Target, a globin from a Rhodospirillaceae bacterium: MSTDLDFEAVAEAFYAALFREAPDVERLFRDETNKTVMFVNALESISGLERGDPHFADFMAMLGQRHRDIGITQQHLKAGWTAFNEALDVGGGNLTLPRRQFYRDAFKKLVAAMNYDPDDLH

Starting binder, a nanobody: DVQLVESGGGLVNPGGSLRLSCAASGRAFRYNVMGWFRQAPGKEREFVVAIDHDGKTEDAVSLEGRFTISRDNAKNTVYLQINSLRPEDTAVYYCASGKLFWGFSLSERGIYQYWGQGTLVTVSS

The two are predicted to dock like this:
């Protein structure tokens, strides 16, 4: 599925905003060589590239558990939500309003699939 | 969806070598990880070796460096070179494709979302 985002620009803006909103998580990216790669992989998942894959839900649940194992809290997901919305404004300047809402809804779906609360992001 | 097709399995003598191939087709991950796993009769599927999008590799220490992965991005193909074959290497070898995510290593089965059908390697005893 093609995308209407500049993934590298969105990733850069996301991490800048994330580390400003939640400085305590920056330590988790000390080996940062794969940070952009990991974000792009998550964005491709958000865009529905894995739709219909029977293993996708199981993988997302495991990814969520790994986040909890290293101390990622619902509060951190709130910071991630703020960072993601800011990144869409910076790196997604060509997005229509419906496409922007699509990515916002997809983020909530990933949060839910990771067994965090998609209704507690604000 | 990604389709993975392994080939190159067969019967080999102890001490010999074998090269397996895995052709990938369909939608490619931008920053994919490719790995090889194997499953011997009556055992759990185990990690053998993997290679990330940059060509960085990770292998199972217990296999003593006898298993080498390489990739040819132009052909969408990964290879597994198996040297100094032993009867205990008899297994079905599976190619897998996945994504590197935060908090995972290349050896973790959970990052691999697509799997091939496997190719049987039999080392005569």
């Amino acid at each position: 599925m093609s995308t209407d985002l500049d993934f590298e620009a969105v990733a850069e803006a996301f991490y800048a905003a994330l580390f400003r909103e939640a400085p305590d998580v920056e330590r988790l990216f000390r080996d940062e060589t794969n940070k952009t790669v990991m974000f792009v992989n998550a964005l491709e998942s958000i865009s529905g590239l894995e739709r219909g894959d029977p293993h996708f839900a199981d993988f997302m649940a495991m990814l969520g558990q790994r986040h909890r194992d290293i101390g990622i809290t619902q509060q951190h997901l709130k910071a991630g939500w703020t960072a993601f919305n800011e990144a869409l404004d910076v790196g997604g300047g060509n997005l229509t309003l419906p496409r922007r809402q699509f990515y916002r809804d997809a983020f909530k779906k990933l949060v839910a699939a990771m067994n965090y609360d998609p209704d507690d992001l604000h | 969806d990604v389709q993975l097709v392994e080939s190159g399995g067969g019967l080999v003598n102890p001490g010999g070598s074998l090269r397996l191939s895995c052709a990938a087709s369909g939608r490619a991950f931008r920053y994919n990880v490719m790995g090889w796993f194997r499953q011997a009769p009556g055992k759990e599927r185990e990690f053998v070796v993997a290679i990330d999008h940059d060509g960085k590799t990770e292998d199972a220490v217990s296999l003593e460096g006898r298993f080498t992965i390489s990739r040819d991005n132009a052909k969408n193909t990964v290879y597994l070179q198996i040297n100094s074959l032993r009867p205990e290497d008899t297994a079905v070898y599976y190619c897998a494709s996945g994504k590197l995510f935060w908090g995972f290593s290349l050896s973790e089965r959970g990052i691999y979302q697509y799997w091939g059908q496997g190719t049987l390697v039999t080392v005569s005893s």

The site is mostly helical, taking in the target's Phe7 and Glu8, a stretch from Thr36 to Ser47, and another from Arg51 to Ile70. All structures and binding effects here are computed, and none has been tested experimentally.

Numbering is sequential along each chain, not by an antibody scheme. Mutations are always in the binder, and each variant is compared with the template, the best design so far.

## Position 110

Problem: The starting binder has no reliable modelled pose, so its CDR3 residue Gly110 has no known contacts. Is predicted binding lost with glycine 110 to proline?

Solution: No, it's gained. Pro110 rests against the target's Phe59 and Met62. Its ring probably supplies nonpolar surface and may stiffen the loop. This variant becomes the template.

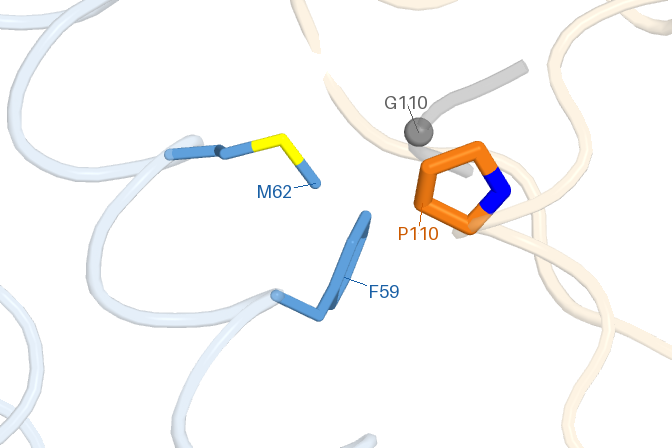
Glycine 110 to proline beside the target's Phe59 and Met62, with the old side chain gray, the new one orange and target residues blue. These views use one predicted model apiece and draw its polar contacts as dashes; some don't hold up in repeat predictions, and the text doesn't count them.

## Positions 104, 108 and 110

Problem: In CDR3, Phe104 contacts the target's Phe59, Met62, Leu63 and Arg66, Glu108 forms a salt bridge with Arg66, and Pro110 meets Phe59 and Met62. Can you tell me whether phenylalanine 104 to methionine, glutamate 108 to aspartate and proline 110 to glycine together improve or worsen predicted binding?

Solution: They worsen it greatly, leaving no dependable pose. Losing both rings and shortening the acid may undo this patch, though no single mutation can be blamed.

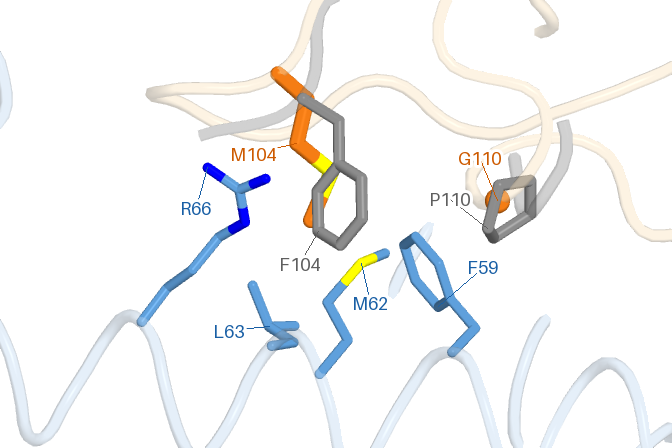
Phenylalanine 104 to methionine and proline 110 to glycine, with the target's Phe59, Met62, Leu63 and Arg66.

## Position 100

Problem: Leu100 in CDR3 touches the target's Asn34 and Met38, and its backbone hydrogen-bonds to Asn41. I'd welcome your opinion on whether leucine 100 to glutamine pushes predicted affinity up or down.

Solution: Neither direction, it seems. Gln100 lets go of Asn34 but keeps Met38 and the backbone bond, which needs no particular side chain. The binder's Phe29 and Arg30 also reach the target's Glu44, and its Trp102 reaches His67. The template keeps leucine.

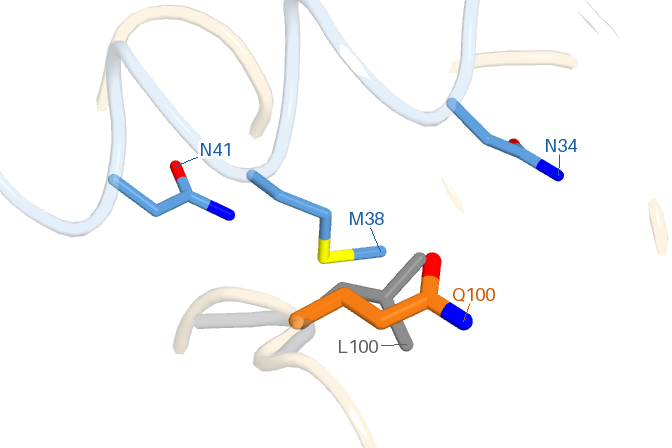
Leucine 100 to glutamine, with the target's Asn34, Met38 and Asn41.

## Position 99

Problem: Lys99 in CDR3 lies against the target's Asn41 and hydrogen-bonds to Ser45 and the backbone of Asn41 and Glu44. Does lysine 99 to aspartate reduce predicted affinity?

Solution: Yes, affinity seems to decrease. Asp99 still touches Asn41, but loses the hydrogen bonds and brings a negative charge close to Glu44, which probably repels it.

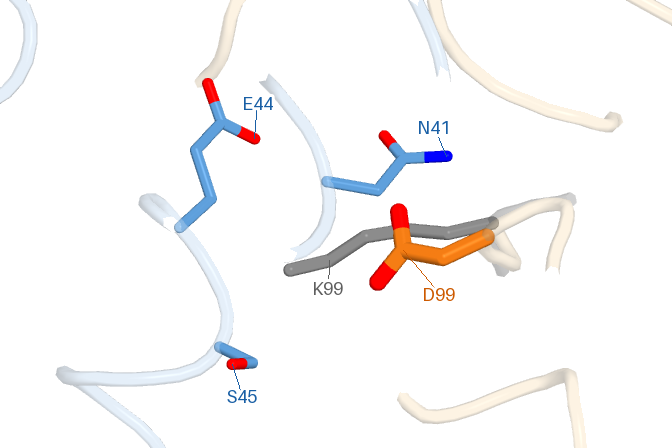
Lysine 99 to aspartate, with the target's Asn41, Glu44 and Ser45.

## Positions 31, 103 and 114

Problem: Tyr31 in CDR1 hydrogen-bonds to the target's Glu8 and nestles against it, Val37 and Val40. In CDR3, the Gly103 backbone bonds to Arg66, while Tyr114 has no lasting contact. What's the likely effect of tyrosine 31 to glutamate, glycine 103 to valine and tyrosine 114 to isoleucine?

Solution: Likely a large loss in binding, as the model no longer settles on a pose. Glu31 could repel Glu8 and Val103 could strain the loop, but their effects cannot be separated.

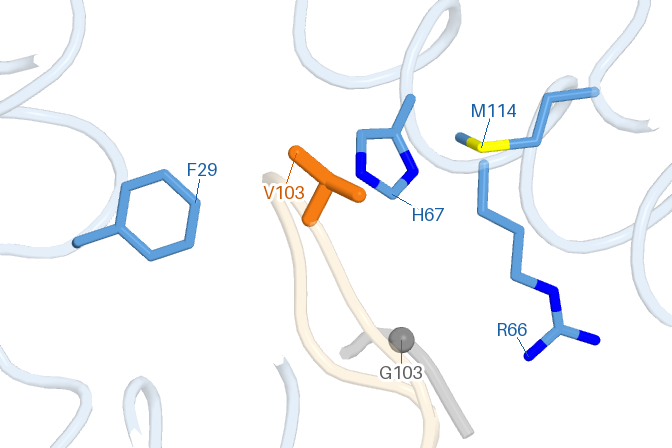
Glycine 103 to valine, laid onto the earlier design's pose, with the target's Phe29, Arg66, His67 and Met114.

## Position 99 again

Problem: The template still has Lys99, bonded to the target's Asn41, Glu44 and Ser45. Is predicted binding lost with lysine 99 to glycine?

Solution: No, it's gained. Gly99 only grazes Asn41, but CDR1 makes new contacts: Arg27 with the target's Thr3, the Tyr31 backbone with Asn41, and Asn32 with Glu44. The binder's Arg30 and Leu100 slip off Glu8 and Asn34, respectively. Removing the side chain may let the loops seat better. This becomes the template.

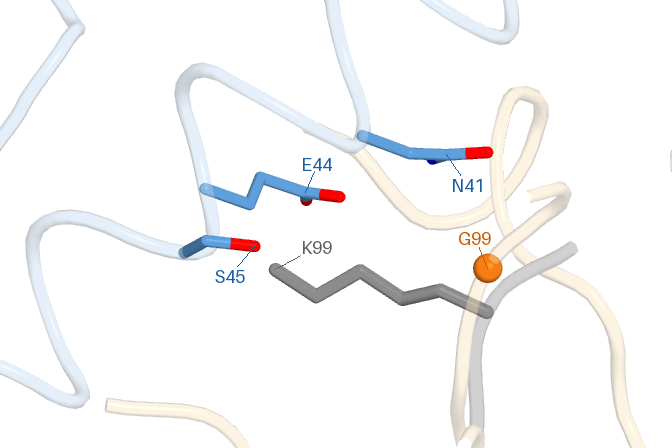
Lysine 99 to glycine, with the target's Asn41, Glu44 and Ser45.

## Position 27

Problem: Arg27 in CDR1 leans on the target's Thr3. Can you tell me whether arginine 27 to histidine improves or worsens predicted binding?

Solution: Neither; it looks neutral. His27 merely brushes the target's Glu44, and the binder's Asp1 loses a salt bridge with Arg51. These contacts seem to matter little. The template keeps arginine.

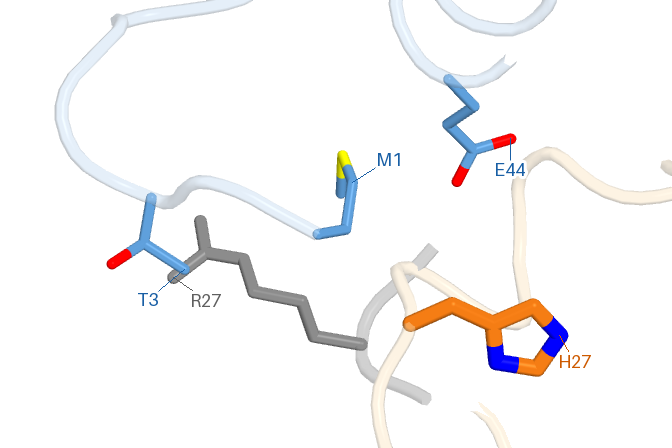
Arginine 27 to histidine, with the target's Met1, Thr3 and Glu44.

## A hydroxyl at position 99

Problem: Gly99 makes only faint contact with the target's Asn41. I'd welcome your opinion on whether glycine 99 to serine pushes predicted affinity up or down.

Solution: Down. Ser99 presses on Asn41, and the binder's Tyr31 and Phe101 gain the target's Thr36 and Ala42, respectively, but Leu100 leaves Met38. Even a small side chain may shift the loop unfavorably.

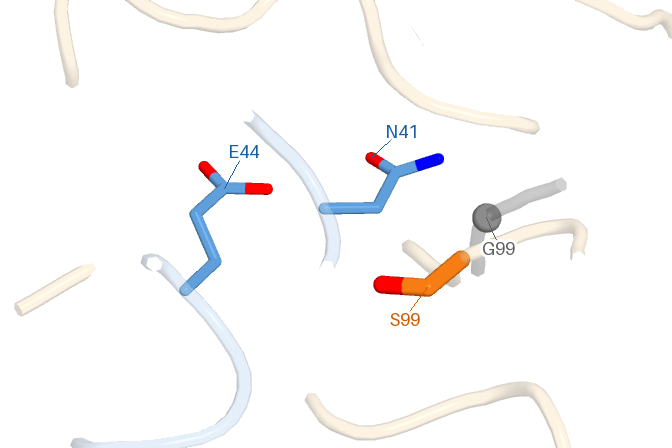
Glycine 99 to serine, with the target's Asn41 and Glu44.

## Positions 28, 32 and 104

Problem: In CDR1, Ala28 skims the target's Glu44 and Asn32 hydrogen-bonds to it. Phe104 covers Phe59, Met62, Leu63 and Arg66. Do alanine 28 to glycine, asparagine 32 to serine and phenylalanine 104 to leucine together reduce predicted affinity?

Solution: Yes, affinity seems to decrease. Gly28 still skims Glu44, Ser32 holds no stable contact, and Leu104 reaches only Phe59 and Met62. The salt bridge from the binder's Glu108 to Arg66 also goes. The smaller residues probably fit less fully, though their individual shares are unknown.

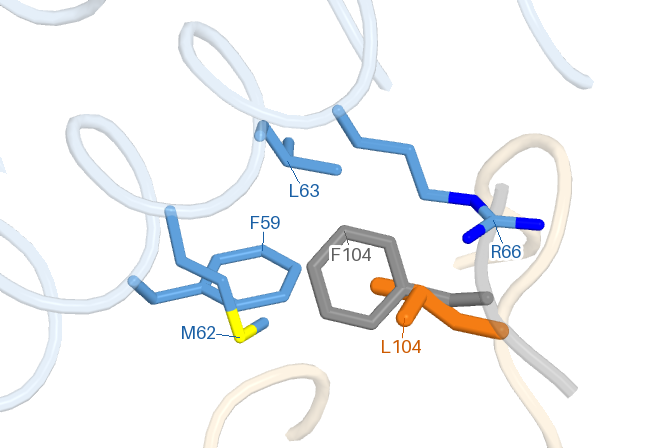
Phenylalanine 104 to leucine, with the target's Phe59, Met62, Leu63 and Arg66.

## A methyl at position 99

Problem: Gly99 sits just within reach of the target's Asn41. What's the likely effect of glycine 99 to alanine?

Solution: Likely a loss in binding. Ala99 meets Asn41 and some contacts form elsewhere, but the binder's Leu100 again leaves Met38, and its Tyr114 loses a hydrogen bond to Arg51. With serine also behind, glycine's tiny size or backbone freedom seems to matter.

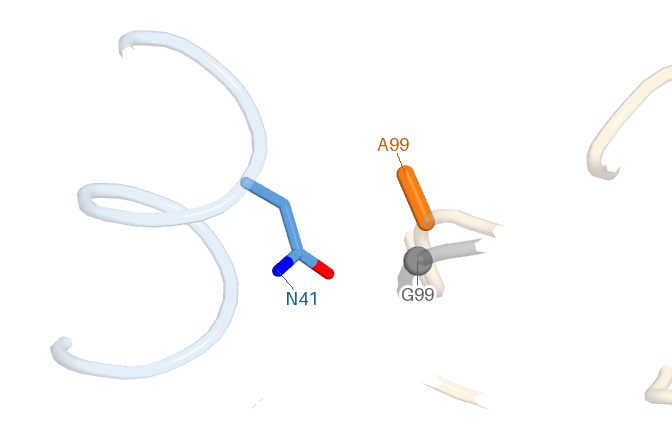
Glycine 99 to alanine, with the target's Asn41.

## Position 31

Problem: Tyr31 contacts the target's Phe7, Val37 and Val40, hydrogen-bonds to Glu8, and bonds to Asn41 through its backbone. Is predicted binding lost with tyrosine 31 to phenylalanine?

Solution: No, it's preserved. Phe31 retains only Val40 and the backbone bond, suggesting that the hydroxyl's bond to Glu8 is dispensable. The template keeps tyrosine.

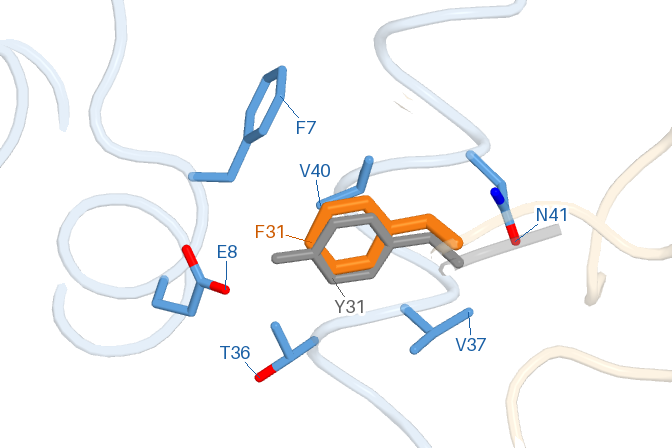
Tyrosine 31 to phenylalanine, with the target's Phe7, Glu8, Thr36, Val37, Val40 and Asn41.

## Positions 28, 110 and 113

Problem: Ala28 skims the target's Glu44, Pro110 rests on Phe59 and Met62, and Gln113 in CDR3 lightly touches Glu44, Ser45, Arg51 and Phe56. Can you tell me whether alanine 28 to threonine, proline 110 to tyrosine and glutamine 113 to leucine together improve or worsen predicted binding?

Solution: They improve it. Thr28 fits against Phe7, Val40 and Glu44 and hydrogen-bonds to Glu44. Tyr110 keeps proline's partners. Leu113 settles on Glu44 and Phe56, its backbone bonding to Arg51. Firmer packing plausibly outweighs the binder's lost contacts from Asp1 to Arg51 and Leu100 to Met38. The credit belongs to the set, and all three enter the template.

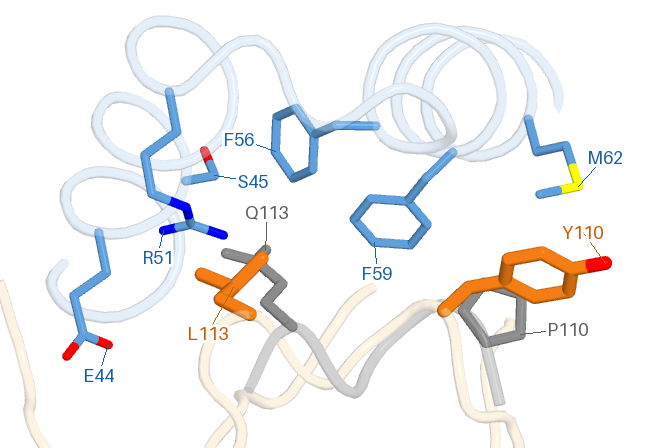
Glutamine 113 to leucine and proline 110 to tyrosine, with the target's Glu44, Ser45, Arg51, Phe56, Phe59 and Met62.

## Position 113

Problem: Leu113 lies on the target's Glu44 and Phe56, with a backbone bond to Arg51. I'd welcome your opinion on whether leucine 113 to lysine pushes predicted affinity up or down.

Solution: Down, and sharply. Lys113 keeps Phe56 and hydrogen-bonds to the Glu44 backbone, but loses the bond to Arg51, and the binder's Tyr114 also leaves Arg51. A positive charge probably sits poorly near that arginine and the nonpolar Phe56.

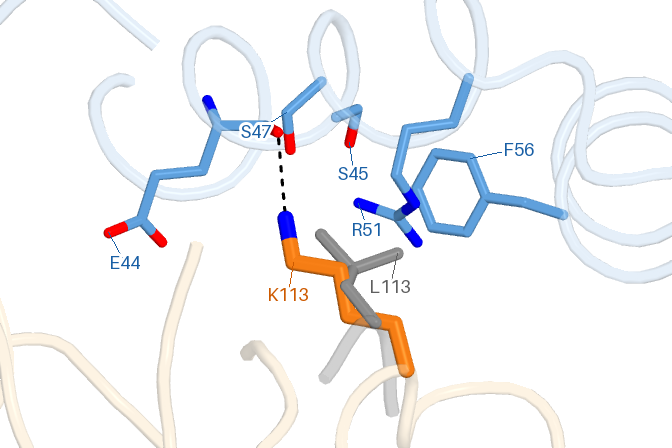
Leucine 113 to lysine, with the target's Glu44, Ser45, Ser47, Arg51 and Phe56.

## Positions 99, 102 and 110

Problem: In CDR3, Gly99 grazes the target's Asn41, Trp102 spans Leu28, Met38, His67 and Ile70, and Tyr110 covers Phe59 and Met62. Do glycine 99 to leucine, tryptophan 102 to leucine and tyrosine 110 to proline together reduce predicted affinity?

Solution: Yes, affinity seems to fall steeply. Leu99 pushes against Asn41, Glu44 and Ser45, Leu102 keeps only Met38, and Pro110 scarcely reaches Phe59. Crowding at 99 and lost aromatic surface may both contribute.

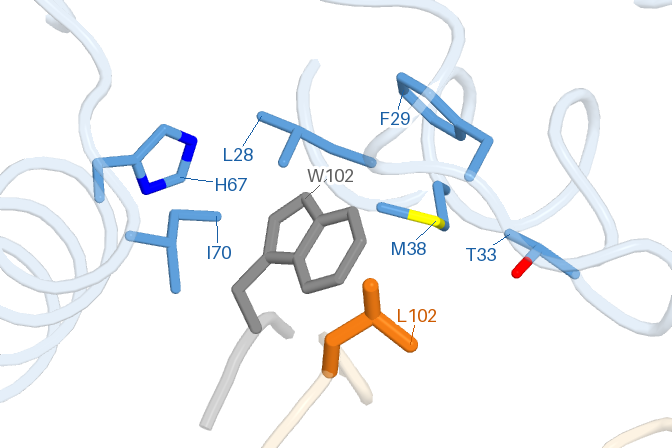
Tryptophan 102 to leucine, with the target's Leu28, Phe29, Thr33, Met38, His67 and Ile70.

## Position 30

Problem: Arg30 in CDR1 forms a salt bridge with the target's Glu8. What's the likely effect of arginine 30 to tyrosine?

Solution: Likely no real change in binding. Tyr30 finds no consistent partner, and the binder's His53 leaves Asn34. The salt bridge may add little because water competes for both charges. The template keeps arginine.

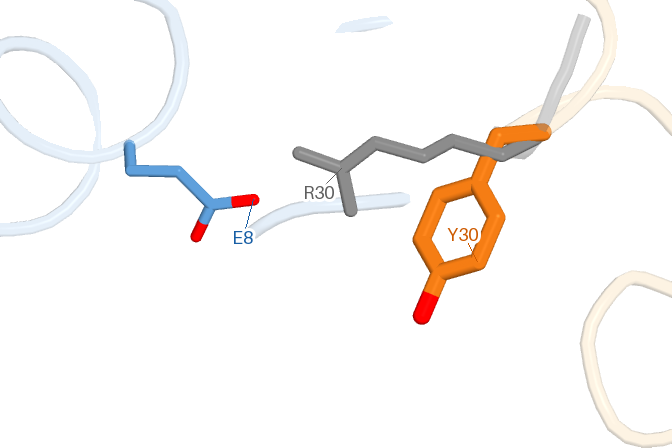
Arginine 30 to tyrosine, with the target's Glu8.

## Position 28

Problem: Thr28 fits against the target's Phe7, Val40 and Glu44, hydrogen-bonding to the last. Is predicted binding lost with threonine 28 to isoleucine?

Solution: Yes, binding declines. Ile28 touches Met1 and Glu44 but loses Phe7, Val40 and the hydrogen bond. This spot appears to suit a compact side chain with a hydroxyl.

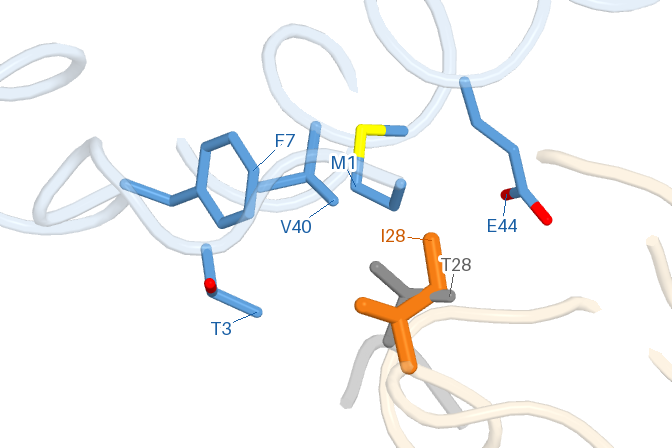
Threonine 28 to isoleucine, with the target's Met1, Thr3, Phe7, Val40 and Glu44.

## What the predictions favor

The best design carries Thr28, Gly99, Tyr110 and Leu113. It has a confidently modelled interface and is predicted to bind far better than the start.

Final sequence: DVQLVESGGGLVNPGGSLRLSCAASGRTFRYNVMGWFRQAPGKEREFVVAIDHDGKTEDAVSLEGRFTISRDNAKNTVYLQINSLRPEDTAVYYCASGGLFWGFSLSERYIYLYWGQGTLVTVSS

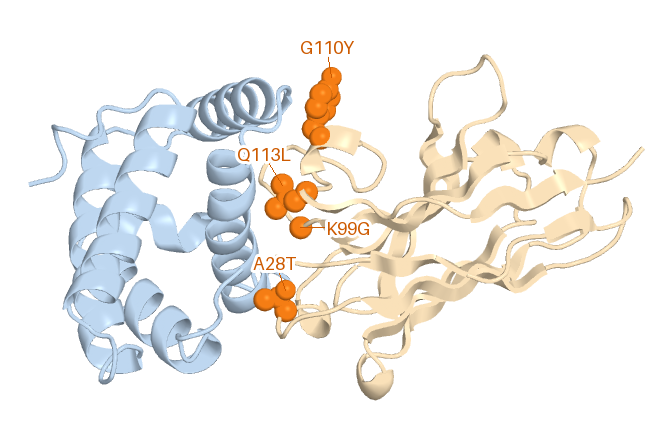
The final complex, with the target pale blue, the binder pale orange and side chains that differ from the start as orange spheres.

The predictions favor broad nonpolar contact from CDR3. The binder's Phe101, Phe104 and Tyr110 gather around the target's Phe59, Trp102 reaches Met38, His67 and Ile70, and Leu113 covers Phe56. The target's Arg66 pairs with the binder's Glu108 and Gly103 backbone. The evidence for keeping 102, 103, 104 and 108 comes only from combined mutations.

Along the target's Val40 to Glu44 stretch, the models favor threonine at binder position 28, an aromatic ring at 31 and glycine at 99. Positions 27, 30 and 100 each tolerate the substitution tried. They disfavor side chains at 99, including an acid near Glu44, as well as lysine at 113 and isoleucine at 28.